The starting design is a 91-residue helical minibinder that lies across helices and neighbouring loops of phosphopantetheine adenylyltransferase from Exiguobacterium sp. All structures and binding outcomes here come from computational prediction, not measurement.

Target sequence: MKRIAICPGSFDPITNGHLDIIERAAAIFDEVIVAVLENSSKAPLFDVEERLGLIRDVTTHLPNVSADAFGGLLVEYAAEREAATIVRGLRAVSDFEYELQIASINKKLNENVETLFMMTNSQYSFLSSSIVKEVAKYGASVSELVPEQVEIALRKKYQVSSGQ

Starting binder sequence: SKMSLEESMKFIIEIHKERLKKLKEEEGEENAEEVEIRADKMFVNIVLALYGAADAETLREIKKILKDNLLEEAKKYLEKVIEERIKKREQ

Folding the sequences together gives this model.
């Protein structure tokens, strides 16, 4: 039976912390779907198609990884894709009780879907898309925080050049 | 099989009620209202996370379903956070 995992998130943008989790999931599962939440609650810096494009650009070295967007309930999306596993990254500051409640509810909604928690690499324990955007907004380098393609995209969003 | 929004929300609400009962037993009766308000507010956040990809129309239906299942203080919290989310998605 093919083992398919969903790695859900806003990915606005994808970071080296996200990529670490995606790479580790790709080593365990037959397929990994990086699933962008289509209707995130915050005004995104990158629209859905931009986020999908960046994910695809930075995962070309992973032949079993794909990107998709979804709306609605995550556990229903997982079932539609015949994915038995939702993979979530935990940072050192994550609210584990909160994440456990979400995983428990998802399991009760569909007993065939499990949640796998992966601790992020310690070097990325502080890393989030929000921090990346804040650092980039003030002109500081994000080269250690995101892949090169994402750094270029961030510079374009915050350092628009005219006519040159 | 695919559940309707109403079916999913009914199930999620029942899970919350069971968890709330256990929390009140653990905290004791004299703290029951404070425990209930806090748990209801966290439950609102959990529902919004479960439906993190939902559009504005779906969020409006979620609000309707939740309103009769929360203590008044948590209902006020729901109105605040869900209306803000709906407005941002329609912009």
């Amino acid at each position: 039976m093919k083992r398919i995992a969903i790695c859900p998130g806003s990915f606005d943008p994808i970071t080296n912390g996200h990529l670490d989790i995606i790479e580790r999931a790709a080593a365990i599962f037959d397929e990994v779907i990086v699933a962008v939440l289509e209707n995130s609650s915050k005004a995104p810096l990158f629209d859905v198609e931009e986020r999908l494009g960046l994910i695809r650009d930075v995962t070309t070295h992973l032949p079993n990884v794909s990107a998709d967007a979804f709306g609605g309930l995550l556990v229903e999306y997982a079932a539609e894709r015949e994915a038995a596993t939702i993979v979530r990254g935990l940072r050192a500051v994550s609210d584990f009780e909160y994440e456990l409640q979400i995983a428990s509810i998802n399991k009760k909604l569909n007993e065939n879907v499990e949640t796998l928690f992966m601790m992020t690499n310690s070097q990325y324990s502080f890393l989030s898309s929000s921090i990346v955007k804040e650092v980039a907004k003030y002109g500081a380098s994000v080269s250690e925080l995101v892949p090169e393609q994402v750094e270029i995209a961030l510079r374009k969003k915050y350092q628009v050049s005219s006519g040159q | 099989s695919k559940m309707s929004l109403e079916e999913s929300m009914k199930f999620i609400i029942e899970i919350h009620k069971e968890r709330l009962k256990k929390l009140k037993e653990e905290e004791g009766e004299e703290n029951a209202e404070e425990v209930e308000i806090r748990a209801d507010k966290m439950f609102v956040n959990i529902v919004l996370a479960l439906y993190g990809a939902a559009d504005a129309e779906t969020l409006r239906e979620i609000k309707k379903i939740l309103k009769d299942n929360l203590l008044e203080e948590a209902k006020k919290y729901l109105e605040k956070v869900i209306e803000e989310r709906i407005k941002k998605r329609e912009q």

In binder helix 1, F11, I12 and I15 cover a patch formed by target I105, K108 and L109, while binder R19 hydrogen-bonds to target Q101. From helix 2, I46 meets target Y98, Q101 and I102, and binder L50 meets target I105. The following binder loop places Y51 against target L73 and nestles A53 among target L37, F70 and G71. Binder K2 forms a salt bridge with target E80, and R85 and R89 of helix 4 reach the target's N39 to S41 loop. Each variant mutates the parent sequence, meaning the best binder up to that point, and is compared with it.

G52E replaces a binder loop glycine that only grazes target L37, N39 and S40. The predicted binding outcome, with the parent sequence as the point of comparison, is a gain. E52 rests against target L37, and the added contact may help seat the loop. Elsewhere, binder N45 gains a backbone hydrogen bond to target Y98 and binder A49 meets target I102, while binder R85 loses its hydrogen bond to target S41. G52E is carried forward.

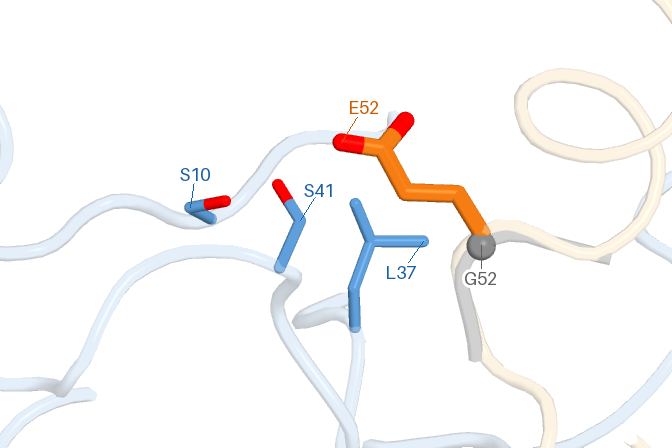
G52E is shown with the old side chain in gray, the new one in orange, and target S10, L37 and S41 in blue. Dashes in these pictures mark polar contacts in a single prediction; the text follows the consensus of the predictions, so the two can differ.

D55S alters a loop aspartate in marginal contact with target N39. Predicted binding after this mutation is on par with that of the parent sequence. The serine is just as peripheral, which suggests that the charge here contributes little to the interface. D55 stays.

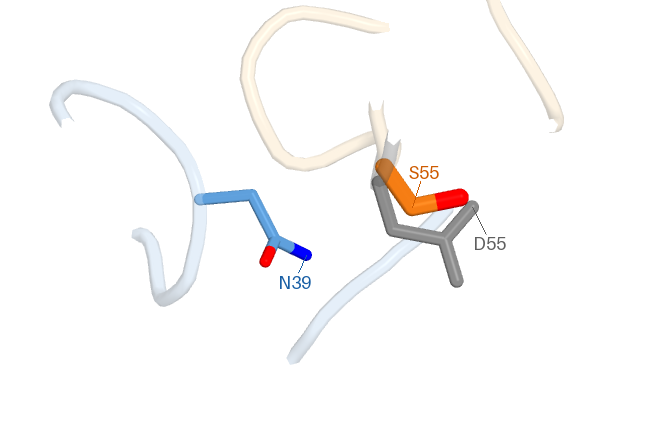
D55S is shown beside target N39.

The next variant combines S8Y in helix 1 with K88V in helix 4. The serine only brushes target L73, E76 and L109, and the lysine skims target S41, K42 and A43. The modelled interaction gains strength over the parent sequence. Y8 lies against target L73 and L109, and V88 against target S41 and K42. Both plausibly turn a glancing approach into useful nonpolar contact, although their contributions cannot be separated here. Both are kept.

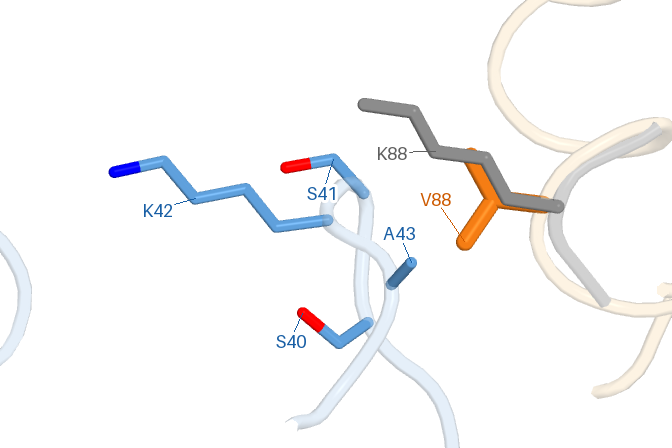
K88V is shown with target S40, S41, K42 and A43.

Y51L exchanges the loop tyrosine that leans on target L73 for a smaller, branched side chain. It leaves the design a far weaker binder in the prediction. The variant cannot be placed reliably on the target, so its contacts are unknown. Hydrophobic character alone seems insufficient here, and the tyrosine's flat ring or its hydroxyl may support the loop. Y51 is retained.

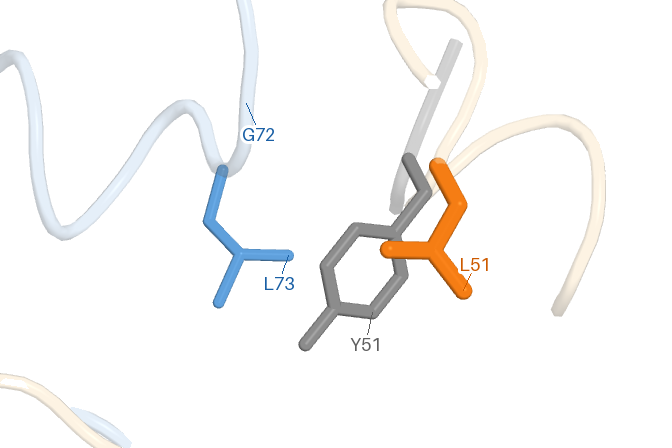
Y51L is shown with target G72 and L73.

A49F enlarges the helix 2 alanine that touches target I102. After this mutation, the binder is expected to bind much more loosely. No dependable binding geometry emerges. One reading is that a rigid phenyl ring cannot fit where the binder and target helices meet. The mutation is dropped.

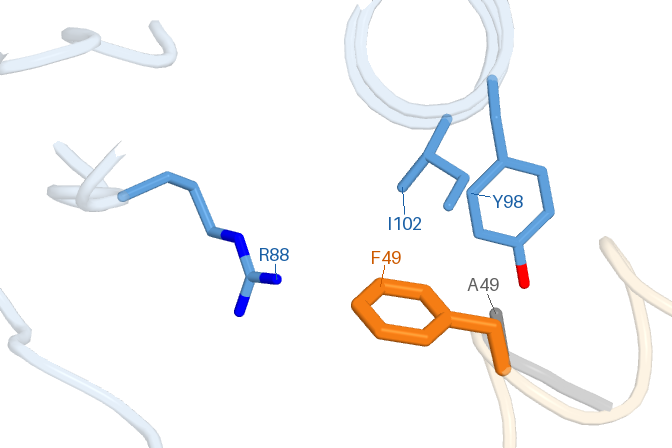
A49F is shown with target R88, Y98 and I102.

A49F is then paired with Y51M, changing both the alanine next to target I102 and the tyrosine next to target L73. The computed outcome relative to the parent sequence is a large loss, and the arrangement of the complex is again uncertain. Because A49F is already very costly alone, this variant says little about methionine at position 51. Neither mutation is kept.

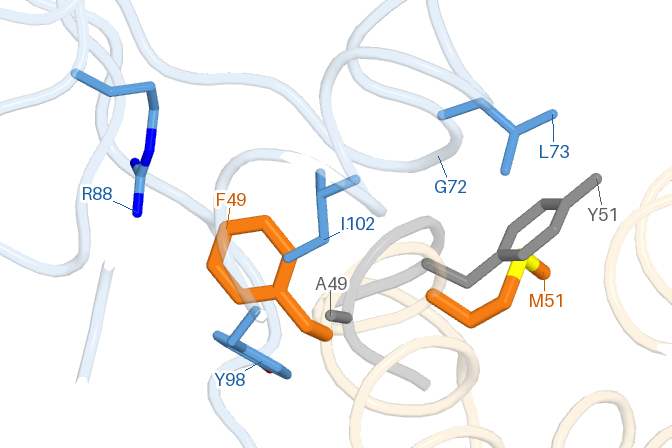
A49F and Y51M are shown with target G72, L73, R88, Y98 and I102.

E52W puts tryptophan in place of the loop glutamate that contacts target L37. Predicted binding is far worse than that of the parent sequence, with no trustworthy placement of the binder. Since glutamate improves on glycine, the site appears to have room for a flexible side chain but perhaps not for a broad indole ring. E52 remains.

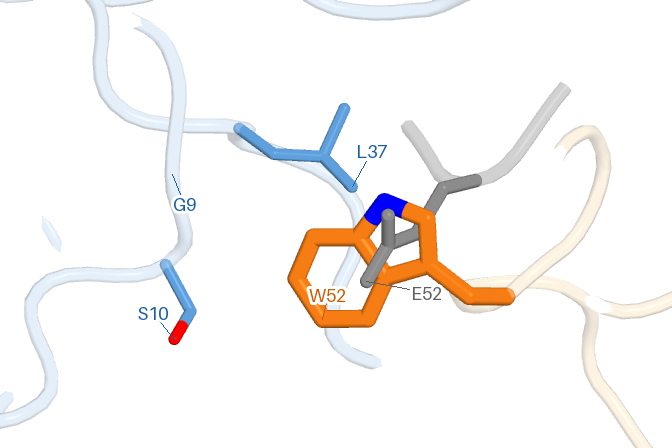
E52W is shown with target G9, S10 and L37.

L50W changes the helix 2 leucine that sits against target I105. The modelled interaction loses a great deal of strength against the parent sequence. Contacts for the tryptophan cannot be assigned with confidence, but its bulk may hold helix 2 away from the target's hydrophobic surface. The parent sequence keeps L50.

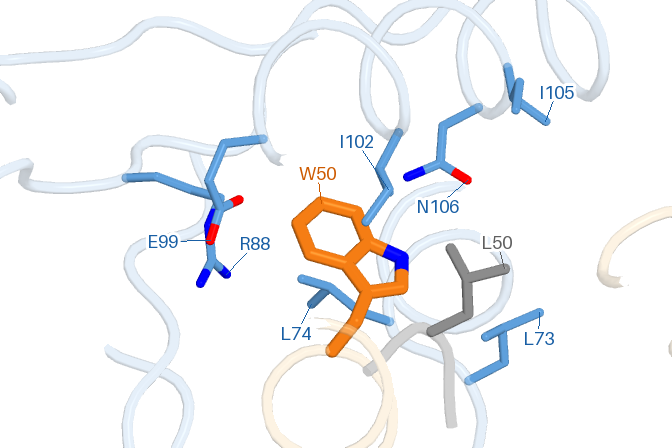
L50W is shown with target L73, L74, R88, E99, I102, I105 and N106.

A49K and R89I are introduced together. The alanine touches target I102, while the helix 4 arginine contacts target N39 and hydrogen-bonds to the backbone of target S40. The pair leaves the design a stronger predicted binder. K49 lies along target Y98 and I102, despite the nearby positive charge of target R88, and I89 maintains the contact with target N39. Binder L50 now also reaches target I102, while binder V88 loses target S41. Lysine's flexible hydrocarbon stem may fit where phenylalanine does not, but neither mutation can be credited alone. Both enter the parent sequence.

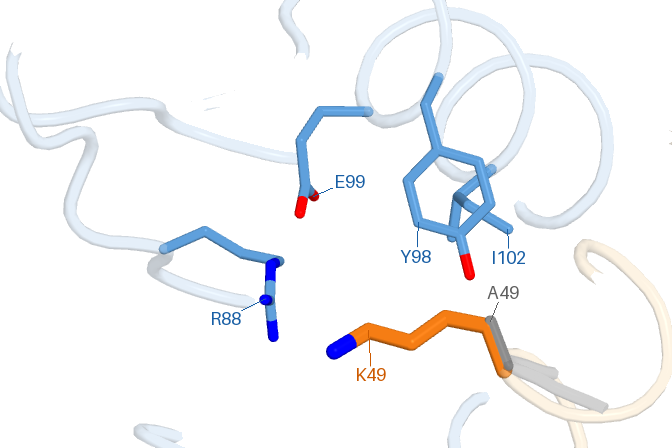
A49K is shown with target R88, Y98, E99 and I102.

L50V with E52Y shortens the leucine that contacts target I102 and I105 and replaces the glutamate beside target L37 with an aromatic residue. After these mutations, the binder is expected to bind far more loosely. Its position on the target is unresolved. Valine may fall short of the isoleucines, and tyrosine may crowd the loop as proposed for tryptophan, so either could be responsible. Both are set aside.

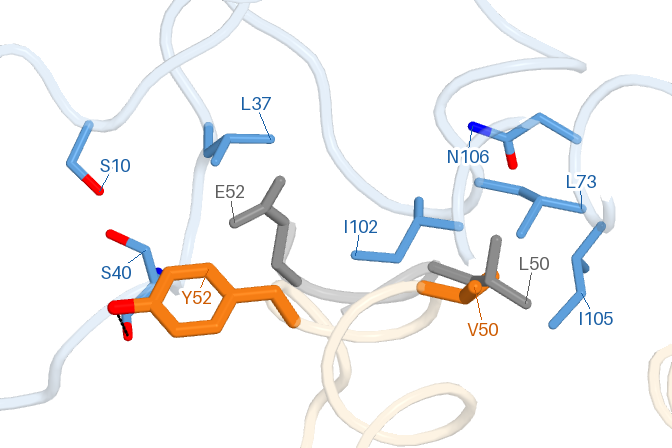
L50V and E52Y are shown with target S10, L37, S40, L73, I102, I105 and N106.

I46W replaces the helix 2 isoleucine seated among target Y98, Q101 and I102. The predicted outcome against the parent sequence is a large loss. W46 keeps those neighbours and adds target I105, but binder R19 loses its hydrogen bond to target Q101. The larger ring may disturb the fit around it, so that touching more of the target brings no benefit. I46 is retained.

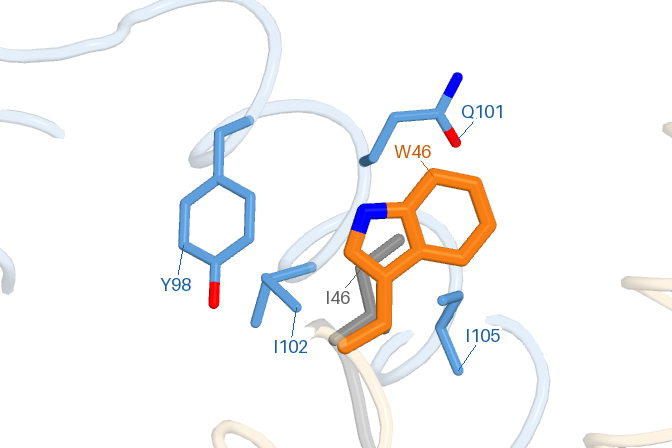
I46W is shown with target Y98, Q101, I102 and I105.

L50H and Y51N put more polar residues at adjacent positions that contact target I102 and I105, and target L73, respectively. Computed binding is far worse than that of the parent sequence. There is no reliable model of the bound variant, but a loss of nonpolar cover over these target side chains is a reasonable explanation. The parent sequence is unchanged.

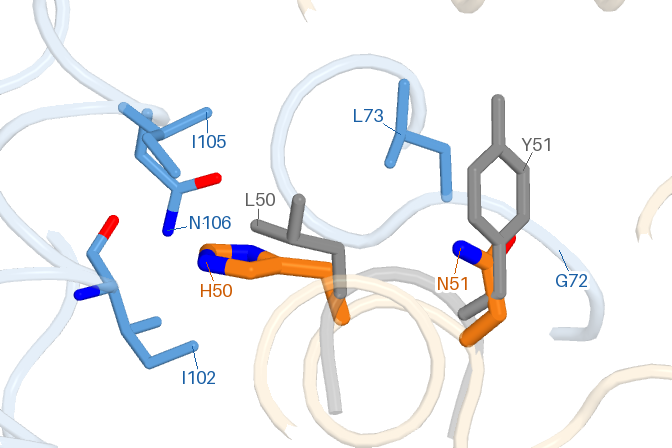
L50H and Y51N are laid onto the parent's pose, with target G72, L73, I102, I105 and N106.

K2R is combined with Y8Q. In the current parent, the lysine near the binder's N-terminus forms salt bridges with target E76 and E80, and the tyrosine covers target L73 and L109. The predicted interaction loses strength against the parent sequence. R2 touches both glutamates but bridges only to target E80, while Q8 still meets both leucines. Glutamine is probably a poorer partner for leucines than an aromatic ring, though the altered charge pairing may also matter. Neither mutation is adopted.

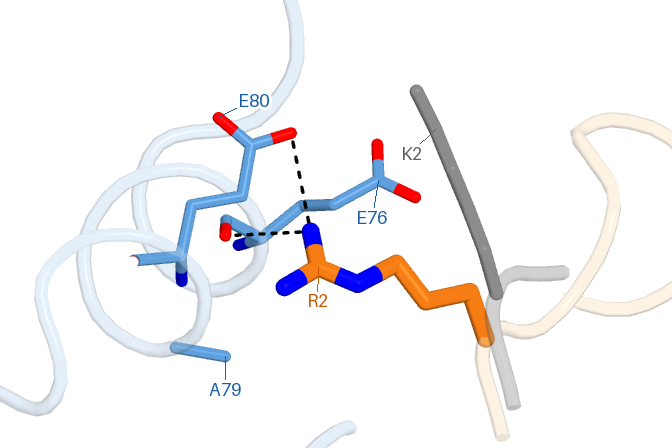
K2R is shown with target E76, A79 and E80.

Y8H changes only the tyrosine over target L73 and L109. It leaves the design a weaker binder in the prediction. H8 keeps both leucine contacts and adds a hydrogen bond to target E76, while binder K2 loses its salt bridge to that glutamate. The new hydrogen bond apparently does not compensate for a smaller, more polar ring on a hydrophobic patch. Y8 stays.

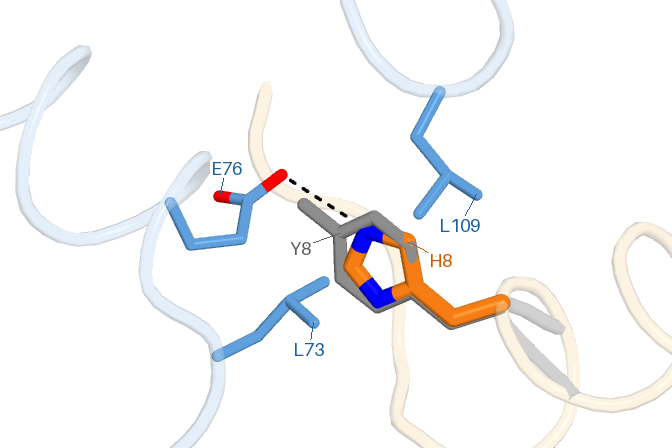
Y8H is shown with target L73, E76 and L109.

F11L trims the helix 1 phenylalanine that lies against target K108 and L109. After this mutation, the binder is expected to bind more tightly. L11 retains only target L109, binder V88 regains target S41, and binder K2 again loses its salt bridge to target E76, which suggests that this bridge is dispensable. The contacts do not clearly explain the gain. F11L is carried forward.

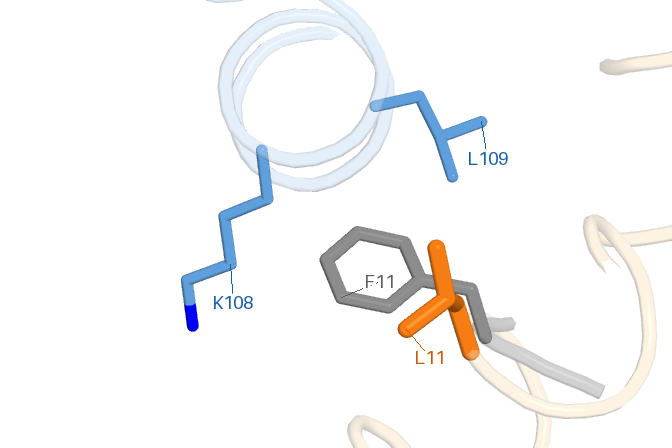
F11L is shown with target K108 and L109.

L50K and A53Y are made together. The leucine contacts target I102 and I105, and the alanine fits against target L37, F70 and G71, with backbone hydrogen bonds to target N39 and G72. The computed outcome relative to the parent sequence is a large loss. No bound arrangement is well supported. A charge on the hydrophobic patch, a large ring in the alanine's snug site, or both could account for this. The pair is discarded.

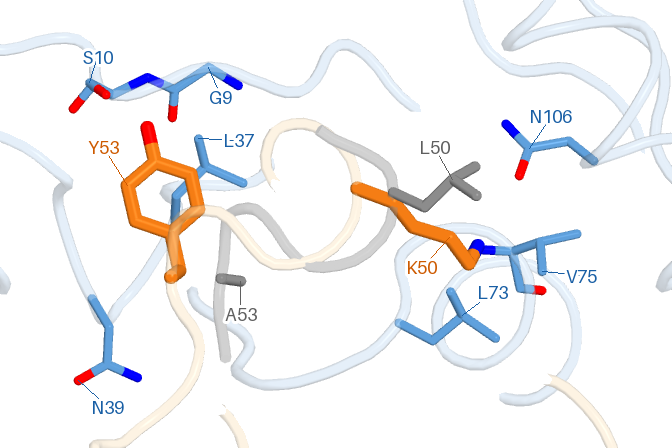
A53Y and L50K are laid onto the parent's pose, with target G9, S10, L37, N39, L73, V75 and N106.

R85N shortens the helix 4 arginine that touches target S41. Predicted binding is on par with that of the parent sequence. N85 preserves that contact, and binder Y51 picks up target G72. The arginine's length and charge therefore seem unnecessary here, but with no clear gain the parent sequence keeps R85.

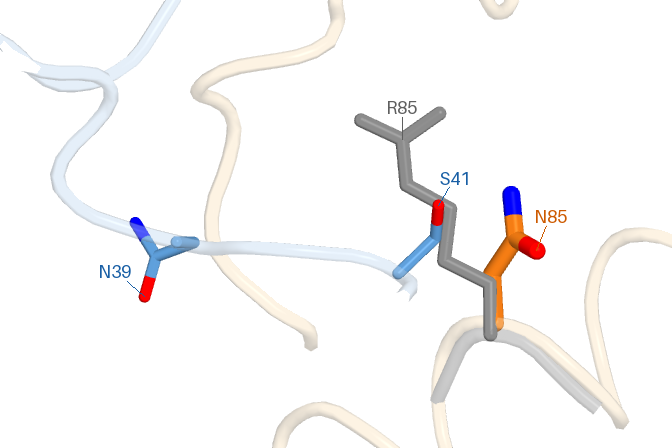
R85N is shown with target N39 and S41.

A54Q extends a loop alanine that makes only faint contact with target N39 and G72. The modelled interaction loses much of its strength against the parent sequence. Q54 rests on target G72 and binder Y8 gains a hydrogen bond to target E76, while binder N45 loses its backbone hydrogen bond to target Y98. The longer side chain may shift how the binder sits, although these changes hardly explain the size of the loss. A54 is retained.

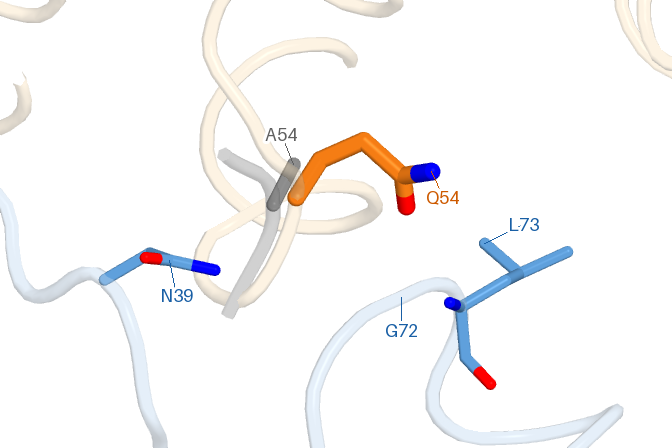
A54Q is shown with target N39, G72 and L73.

The best design of the series carries S8Y, F11L, A49K, G52E, K88V and R89I. It ranks far above the starting design in predicted binding, and its interface is modelled with confidence.

Final binder sequence: SKMSLEEYMKLIIEIHKERLKKLKEEEGEENAEEVEIRADKMFVNIVLKLYEAADAETLREIKKILKDNLLEEAKKYLEKVIEERIKVIEQ

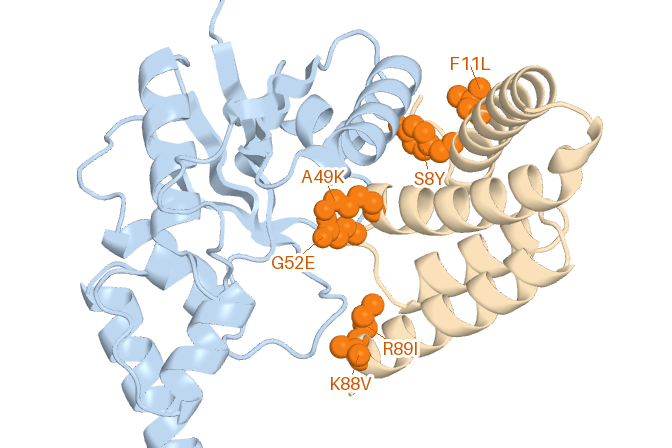
The final complex is shown with the target in pale blue, the binder in pale orange, and side chains that differ from the start as orange spheres.

Taken together, the predictions favor a binder that covers target Y98, I102, I105 and L109 with medium-sized aliphatic side chains, supplied here by L11, I12, I15, I46 and L50. Hydrogen bonds from binder R19 to target Q101 and from binder N45 to target Y98 accompany this patch. Around target L73, tyrosine is the best of the residues tried at binder positions 8 and 51. The binder loop does best with glutamate at 52 and alanine at 53 and 54, with A53 close enough for backbone hydrogen bonding. Lysine at binder position 49, valine at 88 and isoleucine at 89 are also favored, each on the evidence of a paired change, whereas positions 55 and 85 tolerate a smaller neutral polar residue.

The predictions disfavor bulky aromatics at binder positions 46, 49, 50 and 52, leucine at 51, glutamine at 54 and smaller polar replacements for Y8. Paired changes also argue against polar residues at 50 and 51 and a large ring at 53. Against this target, well-fitted nonpolar contact appears to count for more than added bulk or an extra hydrogen bond.